The target was a thioredoxin-like protein from Arcicella, and the sequence used may represent a single domain of it.

Target sequence: MKPLQKLICLSFLLAFLAFKADTNIDLQTKAKSEHKNIVVYFCGSDWCSICTKFKKSFLVKTEVETLLQSQYVYYVADFPQRTKLEPNLEKYNEFLADKLNPEGEFPLLVIADENLVVKEKIHATLSEDLAFQKLKNNGK

Starting binder, a nanobody (VHH): QVQLVESGGGLVQPRGSLRLSCAASGFTDRKYRMSWYRQAPGKEREMVSTISYNGRSINYSDSVKGRFTISRDNAKNTVYLHMNSLKPEDTAVYYCNAGRTWSGPWGQGTQVTVSS

Predicted structure:
């Protein structure tokens, strides 16, 4: 194998590991590096019917998905009651809930800054136009 | 640790009503989401209803929606389940749970039996 081919293969492996490390560890670090606010969606995927309705009526709209993916660090904090999460993921979701959702509301969409300070809370009862406006107004 | 005690179960006729209570005690400053679950013989434990600490976020399973009402009194650290229009299929041990996950804490449960 030529030296250049070994270098290219090693580079792919390092990039792959770096991507894996970035996906699960720290919303604050990612938000600070990208100069973005954070959005966390608190849901119960296997028990919360209101969460399912809120997702289908609002979160999956093209304009909302585009805004969340482009102007925020977006994270889904799931709290299933029948499915077992990986322990570290469960601990991280609980950490986010303690900071951003201490009342234990489901569904809840929270806009926070890069230090996890709450800027806005969006409940499923808020009109979609007002919910979208709050997302537009807090994007960076 | 939070301790949970369920009460108010009993034998009731179809279309009858019951009120379950779950009294929470313990040494904690955490605001707890409270939930009711039930387990019928030979079935898995299933969520019935859940309520946020501030009462703004309430969920019901489809099987009880419109018949059951969850409420809480934070001054008494108590959550209630008002069950109306009871059916034989509501027969189960009813448990309360505090927290955002299945892992607990749990109460010991209260038996509800709906018979003809």
């Amino acid at each position: 194998m030529k030296p250049l081919q070994k270098l290219i293969c090693l580079s792919f492996l390092l990039a792959f590991l770096a991507f894996k490390a970035d996906t699960n560890i720290d919303l604050q670090t990612k938000a600070k590096s990208e100069h973005k606010n954070i959005v966390v969606y608190f849901c119960g995927s296997d028990w919360c019917s209101i969460c399912t309705k809120f997702k289908k009526s609002f979160l999956v709209k093209t304009e909302v998905e585009t805004l969340l993916q482009s102007q925020y660090v977006y994270y889904v904090a799931d709290f299933p009651q029948r499915t077992k999460l990986e322990p570290n993921l469960e601990k991280y979701n609980e950490f986010l809930a303690d900071k951003l959702n201490p009342e234990g509301e489901f569904p809840l969409l929270v806009i926070a800054d890069e230090n996890l300070v709450v800027k806005e809370k969006i409940h499923a009862t808020l009109s979609e136009d007002l919910a979208f406006q709050k997302l537009k107004n807090n994007g960076k | 640790q939070v301790q949970l005690v369920e009460s108010g179960g009993g034998l009731v006729q179809p279309r009858g009503s019951l009120r379950l209570s779950c009294a929470a005690s313990g040494f904690t400053d955490r605001k707890y989401r409270m939930s009711w679950y039930r387990q019928a013989p030979g079935k898995e434990r299933e969520m019935v209803s859940t309520i946020s600490y501030n009462g703004r976020s309430i969920n019901y399973s489809d099987s009880v929606k419109g018949r059951f009402t969850i409420s809480r009194d934070n001054a008494k650290n108590t959550v209630y389940l008002h069950m109306n229009s009871l059916k034989p299929e509501d027969t189960a041990v009813y448990y309360c749970n505090a927290g955002r996950t299945w892992s607990g804490p749990w109460g010991q449960g209260t038996q509800v039996t709906v018979s003809s």

Residues are numbered sequentially along each chain, not by an antibody scheme. All structures and binding outcomes here were computed predictions, and none came from an assay.

The site lay mostly on target loops, with a helix alongside. The loops presented the aromatic residues W47 and F79, the polar Q81 and the stretch E103, G104, E105 and F106. The helix carried A97 and the acidic E90, E94 and D98.

In the starting model, the binder's CDR2 ran along the target's E103 to F106 stretch and also lay against W47. In CDR1, R30 and K31 formed salt bridges with target D98 and E103, respectively. In CDR3, R100 reached the acidic helix and W102 rested against target Q81. The framework took part too, with Y37, E44 and M47 meeting target Q81, R82 and W47, in that order.

## Mutant 1: T50P and Y53W

The modeling suggested that T50P with Y53W, both in CDR2, loosened binding versus the starting design. T50 had lain against target W47, while Y53 had contacted target E103 and shared a backbone-to-backbone hydrogen bond with it. The mutant could not be placed reliably on the target. Proline may have distorted the strand, or tryptophan may have been too bulky, but the two effects could not be separated. The starting design remained the running best.

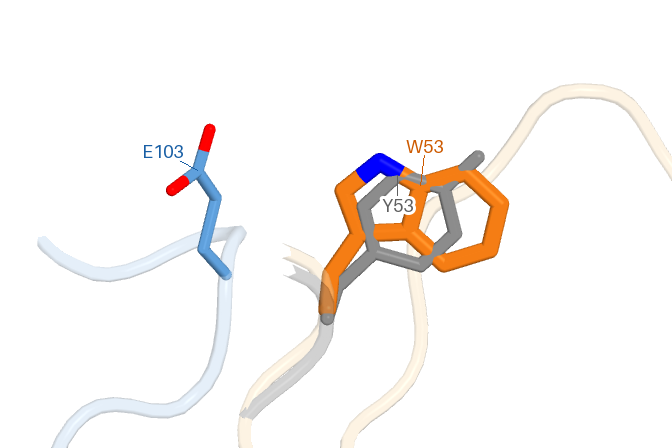
Y53W is shown near target E103, with the old side chain in gray, the new one in orange and the target in blue. In every panel, a dashed line is a polar contact in that particular model; only those that persist from model to model count as bonds in the text.

## Mutant 2: R56F

The R56F mutant was predicted to engage the target about as strongly as the running best did. In CDR2, R56 had only grazed target E105, and the phenylalanine found no lasting partner. Trading a positive charge for an aromatic ring probably mattered little because this side chain lay at the margin of the interface. The replacement was not kept.

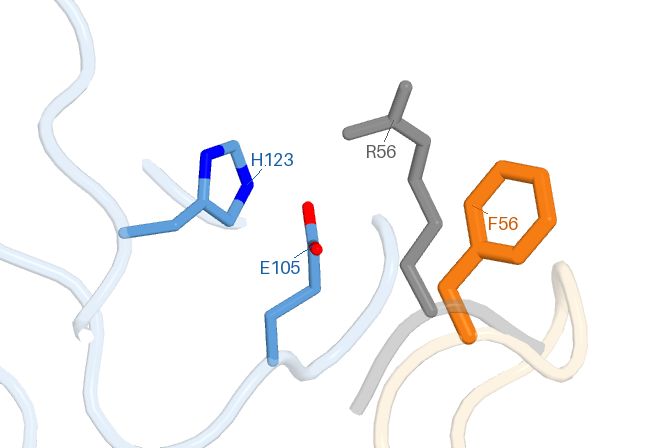
R56F is shown with target E105 and H123.

## Mutant 3: T50V and Y53N

The computed effect of T50V with Y53N on binding, judged against the running best, was an improvement. V50 stayed against target W47, with a methyl group in place of the threonine hydroxyl, which plausibly suited the indole ring. N53 preserved the backbone hydrogen bond and packing with target E103 and added a side-chain hydrogen bond to it, as an amide can readily do with a carboxylate. Either replacement could have produced the gain. Both were carried forward in the new running best.

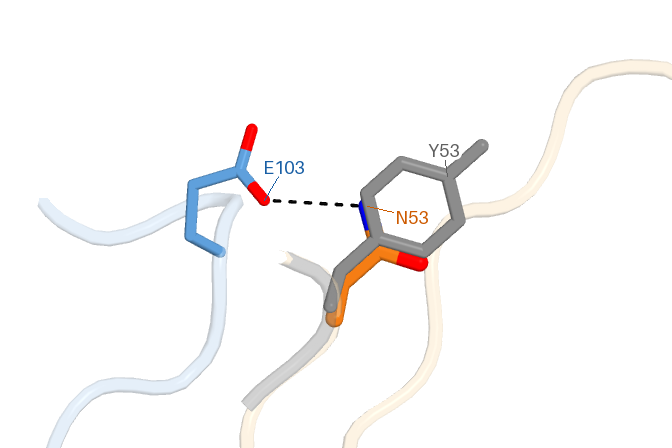
Y53N is shown beside target E103.

## Mutant 4: N59S

The model indicated that N59S, in CDR2, greatly loosened binding relative to the running best. N59 had rested against target W47, and in the starting design it had also hydrogen-bonded to the backbone of target F106. No dependable arrangement of the complex emerged with serine. The shorter side chain may have been unable to reach these partners, and N59 was retained.

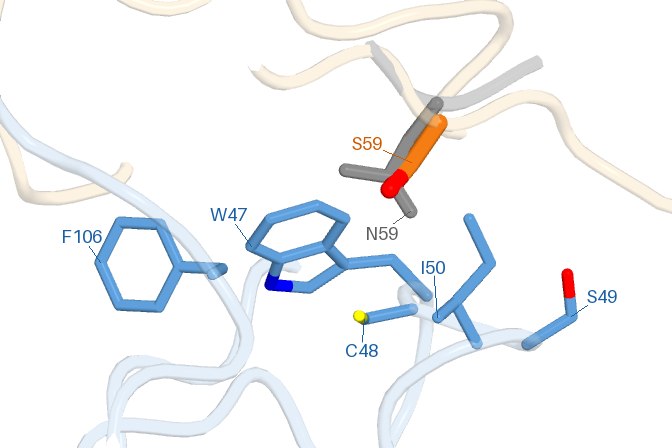
N59S is shown with target W47, C48, S49, I50 and F106.

## Mutant 5: N54D and R100K

The mutant carrying N54D in CDR2 and R100K in CDR3 was expected to engage the target far less strongly than the running best did. N54 had lain against target E103 and hydrogen-bonded to it through its own backbone, while R100 had formed a salt bridge with target D98. The mutant's position on the target was uncertain. Aspartate may have been repelled by E103, and lysine lacks the broad guanidinium group of arginine, but neither could be singled out. Both were dropped.

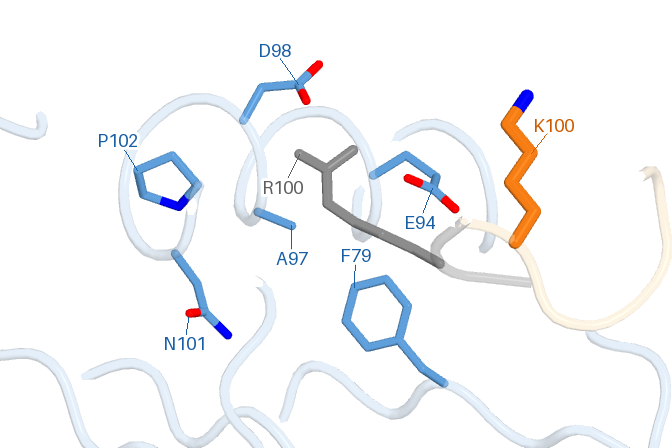
R100K, laid onto the earlier design's pose, is shown with target F79, E94, A97 and D98.

## Mutant 6: S52N

The predicted effect of S52N on binding, against the running best, was a large reduction. In CDR2, S52 had made only glancing contact with target E103, G104 and E105, and the mutant gave no trustworthy complex. Such light contacts did not explain so large a loss. One possibility was that the larger amide crowded the target loop or disturbed CDR2 itself. S52 stayed.

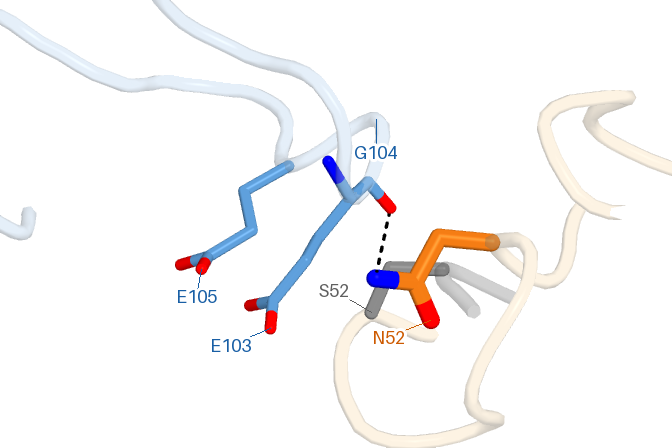
S52N is shown with target E103, G104 and E105.

## Mutant 7: S57T

The modeling suggested that S57T, also in CDR2, sharply loosened binding versus the running best. S57 had sat against target E105 and hydrogen-bonded to the backbone of F106. Threonine kept a hydroxyl, yet the binder could no longer be positioned with confidence. Its extra methyl group may have clashed or turned the hydroxyl away from the target backbone. The replacement was discarded.

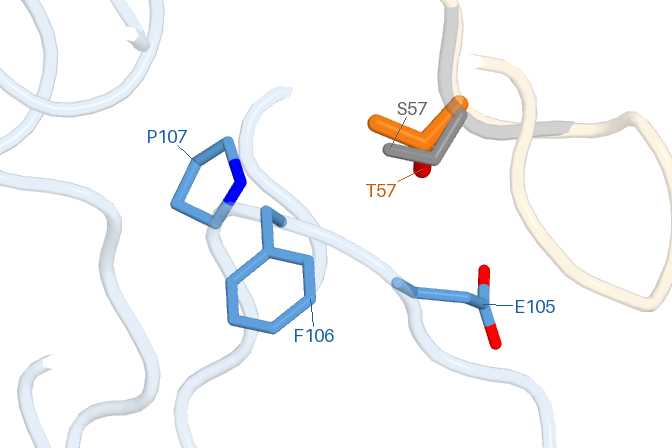
S57T, laid onto the earlier design's pose, is shown with target E105, F106 and P107.

## Mutant 8: I58M

The I58M mutant was computed to engage the target far less strongly than the running best did. This CDR2 isoleucine had merely brushed target I50, and no reliable complex was obtained with methionine. The contacts did not account for the result, although the branched isoleucine may have steadied the strand between binder S57 and N59. I58 was kept.

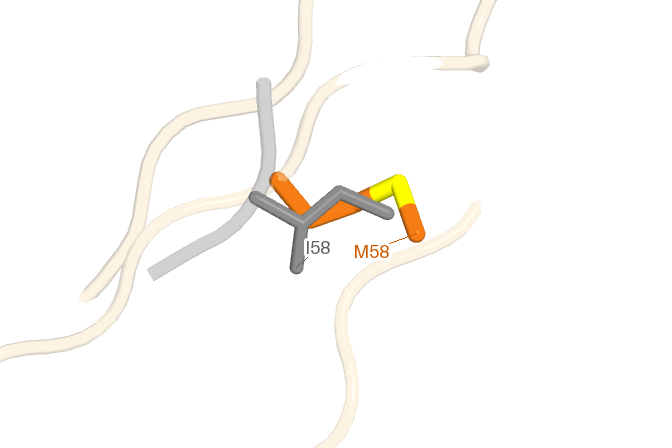
I58M is shown with no target residue close enough to be drawn.

## Mutant 9: R100I

The modeled effect of R100I on binding, judged against the running best, was a large reduction. The replacement removed the CDR3 charge that had paired with target D98, and the mutant found no well-defined placement. A short, branched hydrocarbon could offer no such pairing and was probably a poor match for the acidic helix. R100 was retained.

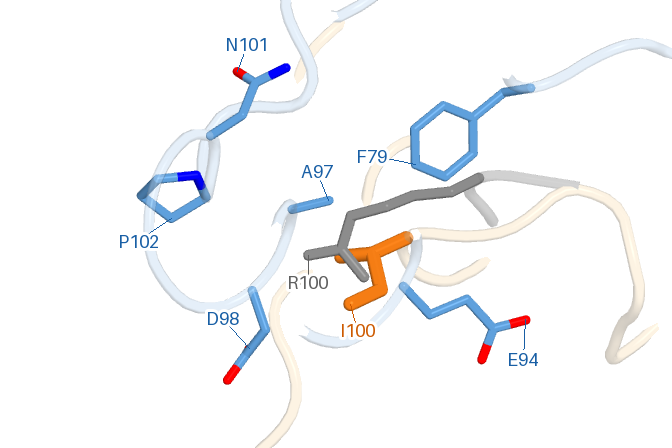
R100I is shown with target F79, E94, A97 and D98.

## Mutant 10: R33L

The modeled complex suggested that R33L, in CDR1, tightened binding versus the running best. In that design R33 had only skimmed target W47, G104 and F106, whereas leucine settled against G104 and F106. Elsewhere, binder K31 gained packing with target E103, and binder T101 gained a hydrogen bond to target E90. A compact hydrophobic side chain appeared to suit this aromatic patch better than a long charged one, despite the acidic residues nearby. R33L joined T50V and Y53N in the running best.

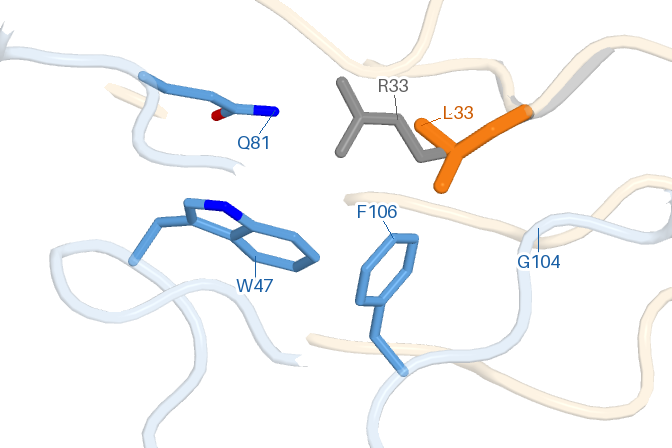
R33L is shown with target W47, Q81, G104 and F106.

## Mutant 11: R100K

In the prediction, the R100K mutant probably engaged the target less strongly than the running best did. R100 had by now lain along target F79, E94 and A97, with salt bridges to E94 and D98. Lysine made only faint contact with target Q81, E90 and E94, and the binder shifted. Its L33 moved from target G104 toward W47 and Q81, and its Y37 bonded to the Q81 backbone. Binder K31 lost its salt bridge to E103, and binder S52 left E105. Positive charge alone seemed insufficient at this position, and arginine stayed.

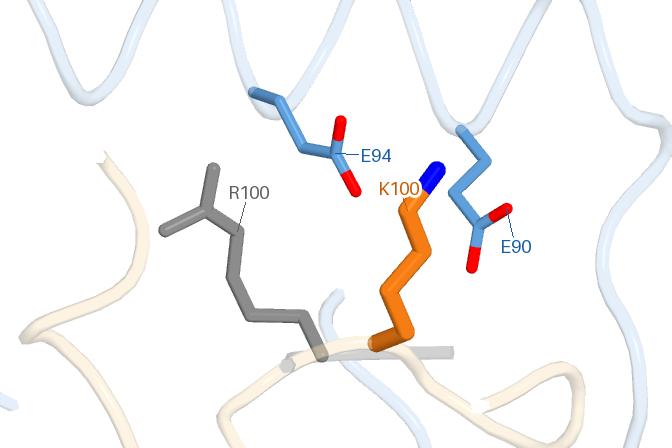
R100K is shown with target E90 and E94, with the old binder laid onto the mutant's pose.

## Mutant 12: I58M

The predicted effect of I58M on binding, now against a running best that contained L33, was a reduction. The slight contact with target I50 disappeared and the binder moved. Binder L33 traded target G104 for W47, while framework Y37 and M47 reached the Q81 backbone and R82, respectively. In CDR2, S52 left target E105 and N53 lost its backbone hydrogen bond with E103. Methionine had thus fared poorly in both backgrounds, consistent with a structural role for I58, and it was again rejected.

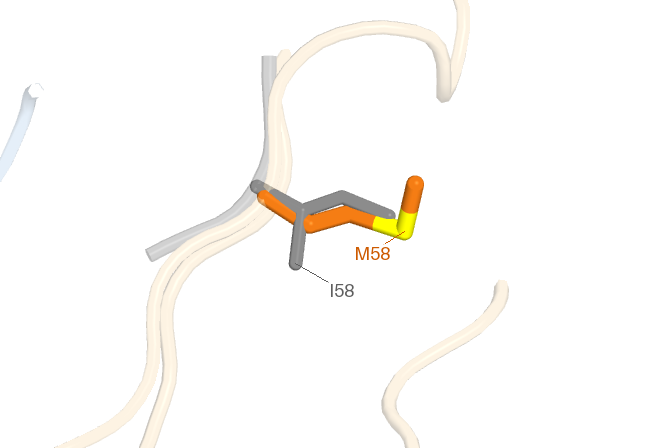
I58M is shown with the old binder laid onto the mutant's pose and no target residue near enough to be drawn.

## Mutant 13: N54E

The modeled complex indicated that N54E loosened binding relative to the running best. The CDR2 asparagine had held target E103 through packing and a backbone hydrogen bond, but glutamate kept no consistent contact. Binder K31, L33 and S52 lost their respective interactions with target E103, G104 and E105, while new contacts formed around target W47, Q81 and R82. Repulsion from the acidic loop was a plausible contributor, as was the loss of asparagine's particular shape. N54 was kept.

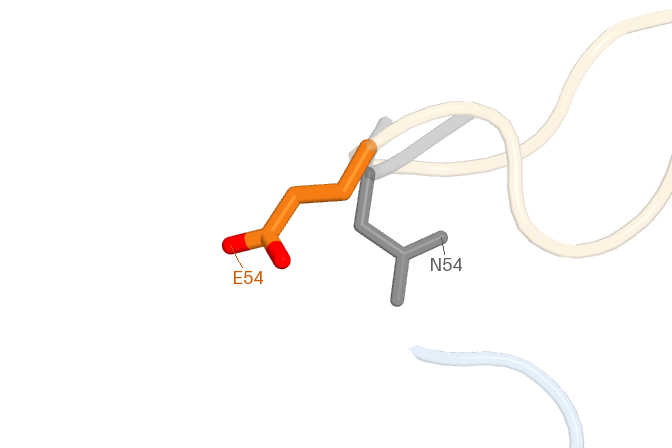
N54E is shown with the old binder laid onto the mutant's pose and no target residue within drawing range.

## Mutant 14: T101Y

The T101Y mutant was predicted to engage the target more strongly than the running best did. In CDR3, T101 had contacted target E90 and hydrogen-bonded to it. Tyrosine gave up that bond but spread across target F79, E90 and E94, while binder R100 ceased to lie against E94. The broad ring probably gained more by covering F79 and the aliphatic parts of the glutamates than was lost with the hydrogen bond. T101Y was carried forward with R33L, T50V and Y53N.

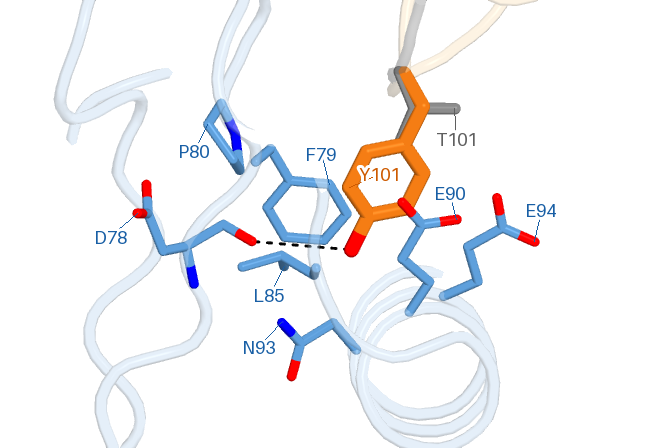
T101Y is shown with target residues including F79, E90, N93 and E94.

## Mutant 15: S52T and N59G

The computed effect of S52T with N59G on binding, judged against the running best, was roughly neutral. Binder residue 52 exchanged target E105 for W47 and F106. Glycine at 59 lost the hydrogen bond to the F106 backbone and scarcely reached W47. The binder shifted, gaining contacts that included L33 with target W47 and M47 with target R82, while N53 lost its hydrogen bonds to E103. Threonine may have made up for some of the packing lost at 59, but neither replacement was tested alone. The pair was not adopted.

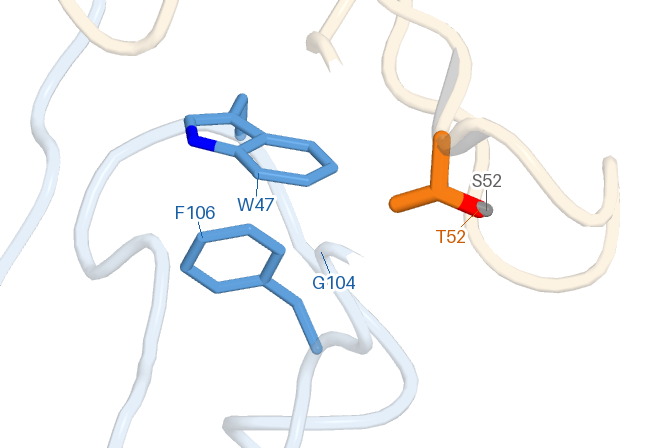
S52T is shown with target W47, G104 and F106, with the old binder laid onto the mutant's pose.

## Mutant 16: W102Y

The modeled complex suggested that W102Y, in CDR3, greatly loosened binding versus the running best. Tryptophan had spanned target W47 and Q81, whereas tyrosine lay against target K84 in a displaced complex. Binder K31 parted from target E103, and binder M47 from target W47. New contacts, including binder Y32 with target A97, evidently did not compensate. The larger indole probably helped to fix the binder's orientation, and W102 was retained.

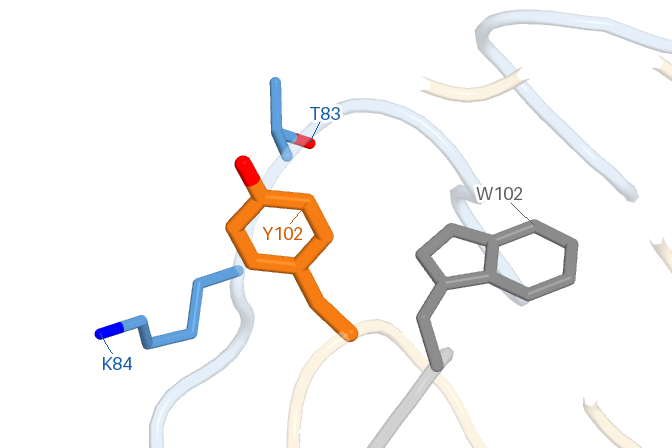
W102Y is shown with target T83 and K84, with the old binder laid onto the mutant's pose.

## Mutant 17: N54K

The N54K mutant was expected to engage the target far less strongly than the running best did. Lysine stayed against target E103 and formed a salt bridge in place of the backbone hydrogen bond. However, binder K31 lost its packing and salt bridge with E103, and N53 lost its side-chain hydrogen bond there. The new charge seemed to compete for a glutamate that already had partners. Since both lysine and glutamate fared poorly at 54, the small neutral amide probably mattered in itself, and it was kept.

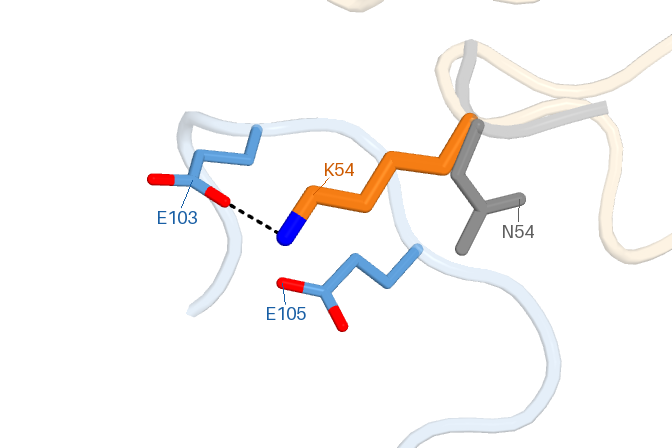
N54K is shown with target E103 and E105, with the old binder laid onto the mutant's pose.

## The overall best design

The best design carried R33L, T50V, Y53N and T101Y. It was predicted to bind far better than the starting nanobody, and its interface was modeled with confidence.

Final sequence: QVQLVESGGGLVQPRGSLRLSCAASGFTDRKYLMSWYRQAPGKEREMVSVISNNGRSINYSDSVKGRFTISRDNAKNTVYLHMNSLKPEDTAVYYCNAGRYWSGPWGQGTQVTVSS

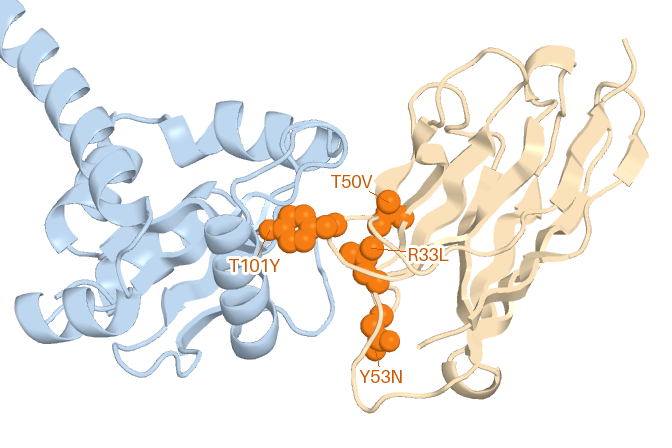
The whole final complex is shown with the target in pale blue, the binder in pale orange and the side chains that differ from the start as orange spheres.

## What this target wanted from a binder

The predictions favored hydrophobic and aromatic side chains over the target's aromatic residues. Binder L33 covered target G104 and F106, while binder M47, V50 and W102 gathered around target W47. Binder W102 and Y37 also held target Q81. At the acidic helix, the favored CDR3 combined an arginine at 100, pairing with D98 and lying along F79 and A97, with a tyrosine at 101 across F79, E90 and E94.

Along the target's E103 to F106 loop, the predictions favored small, neutral, polar residues in CDR2, namely S52, N53, N54, S57 and N59, with K31 of CDR1 supplying the salt bridge to E103. V50 and N53 were supported only as a pair. Binder position 56 tolerated phenylalanine, and S52T with N59G was also tolerated, but neither change brought a gain.

The replacements to avoid, by these predictions, were a charge of either sign at 54, isoleucine and probably lysine at 100, tyrosine at 102, and T50P combined with Y53W. Even the conservative-looking S52N, S57T, I58M and N59S were disfavored, which suggested that CDR2 needed a precise shape as well as suitable chemistry.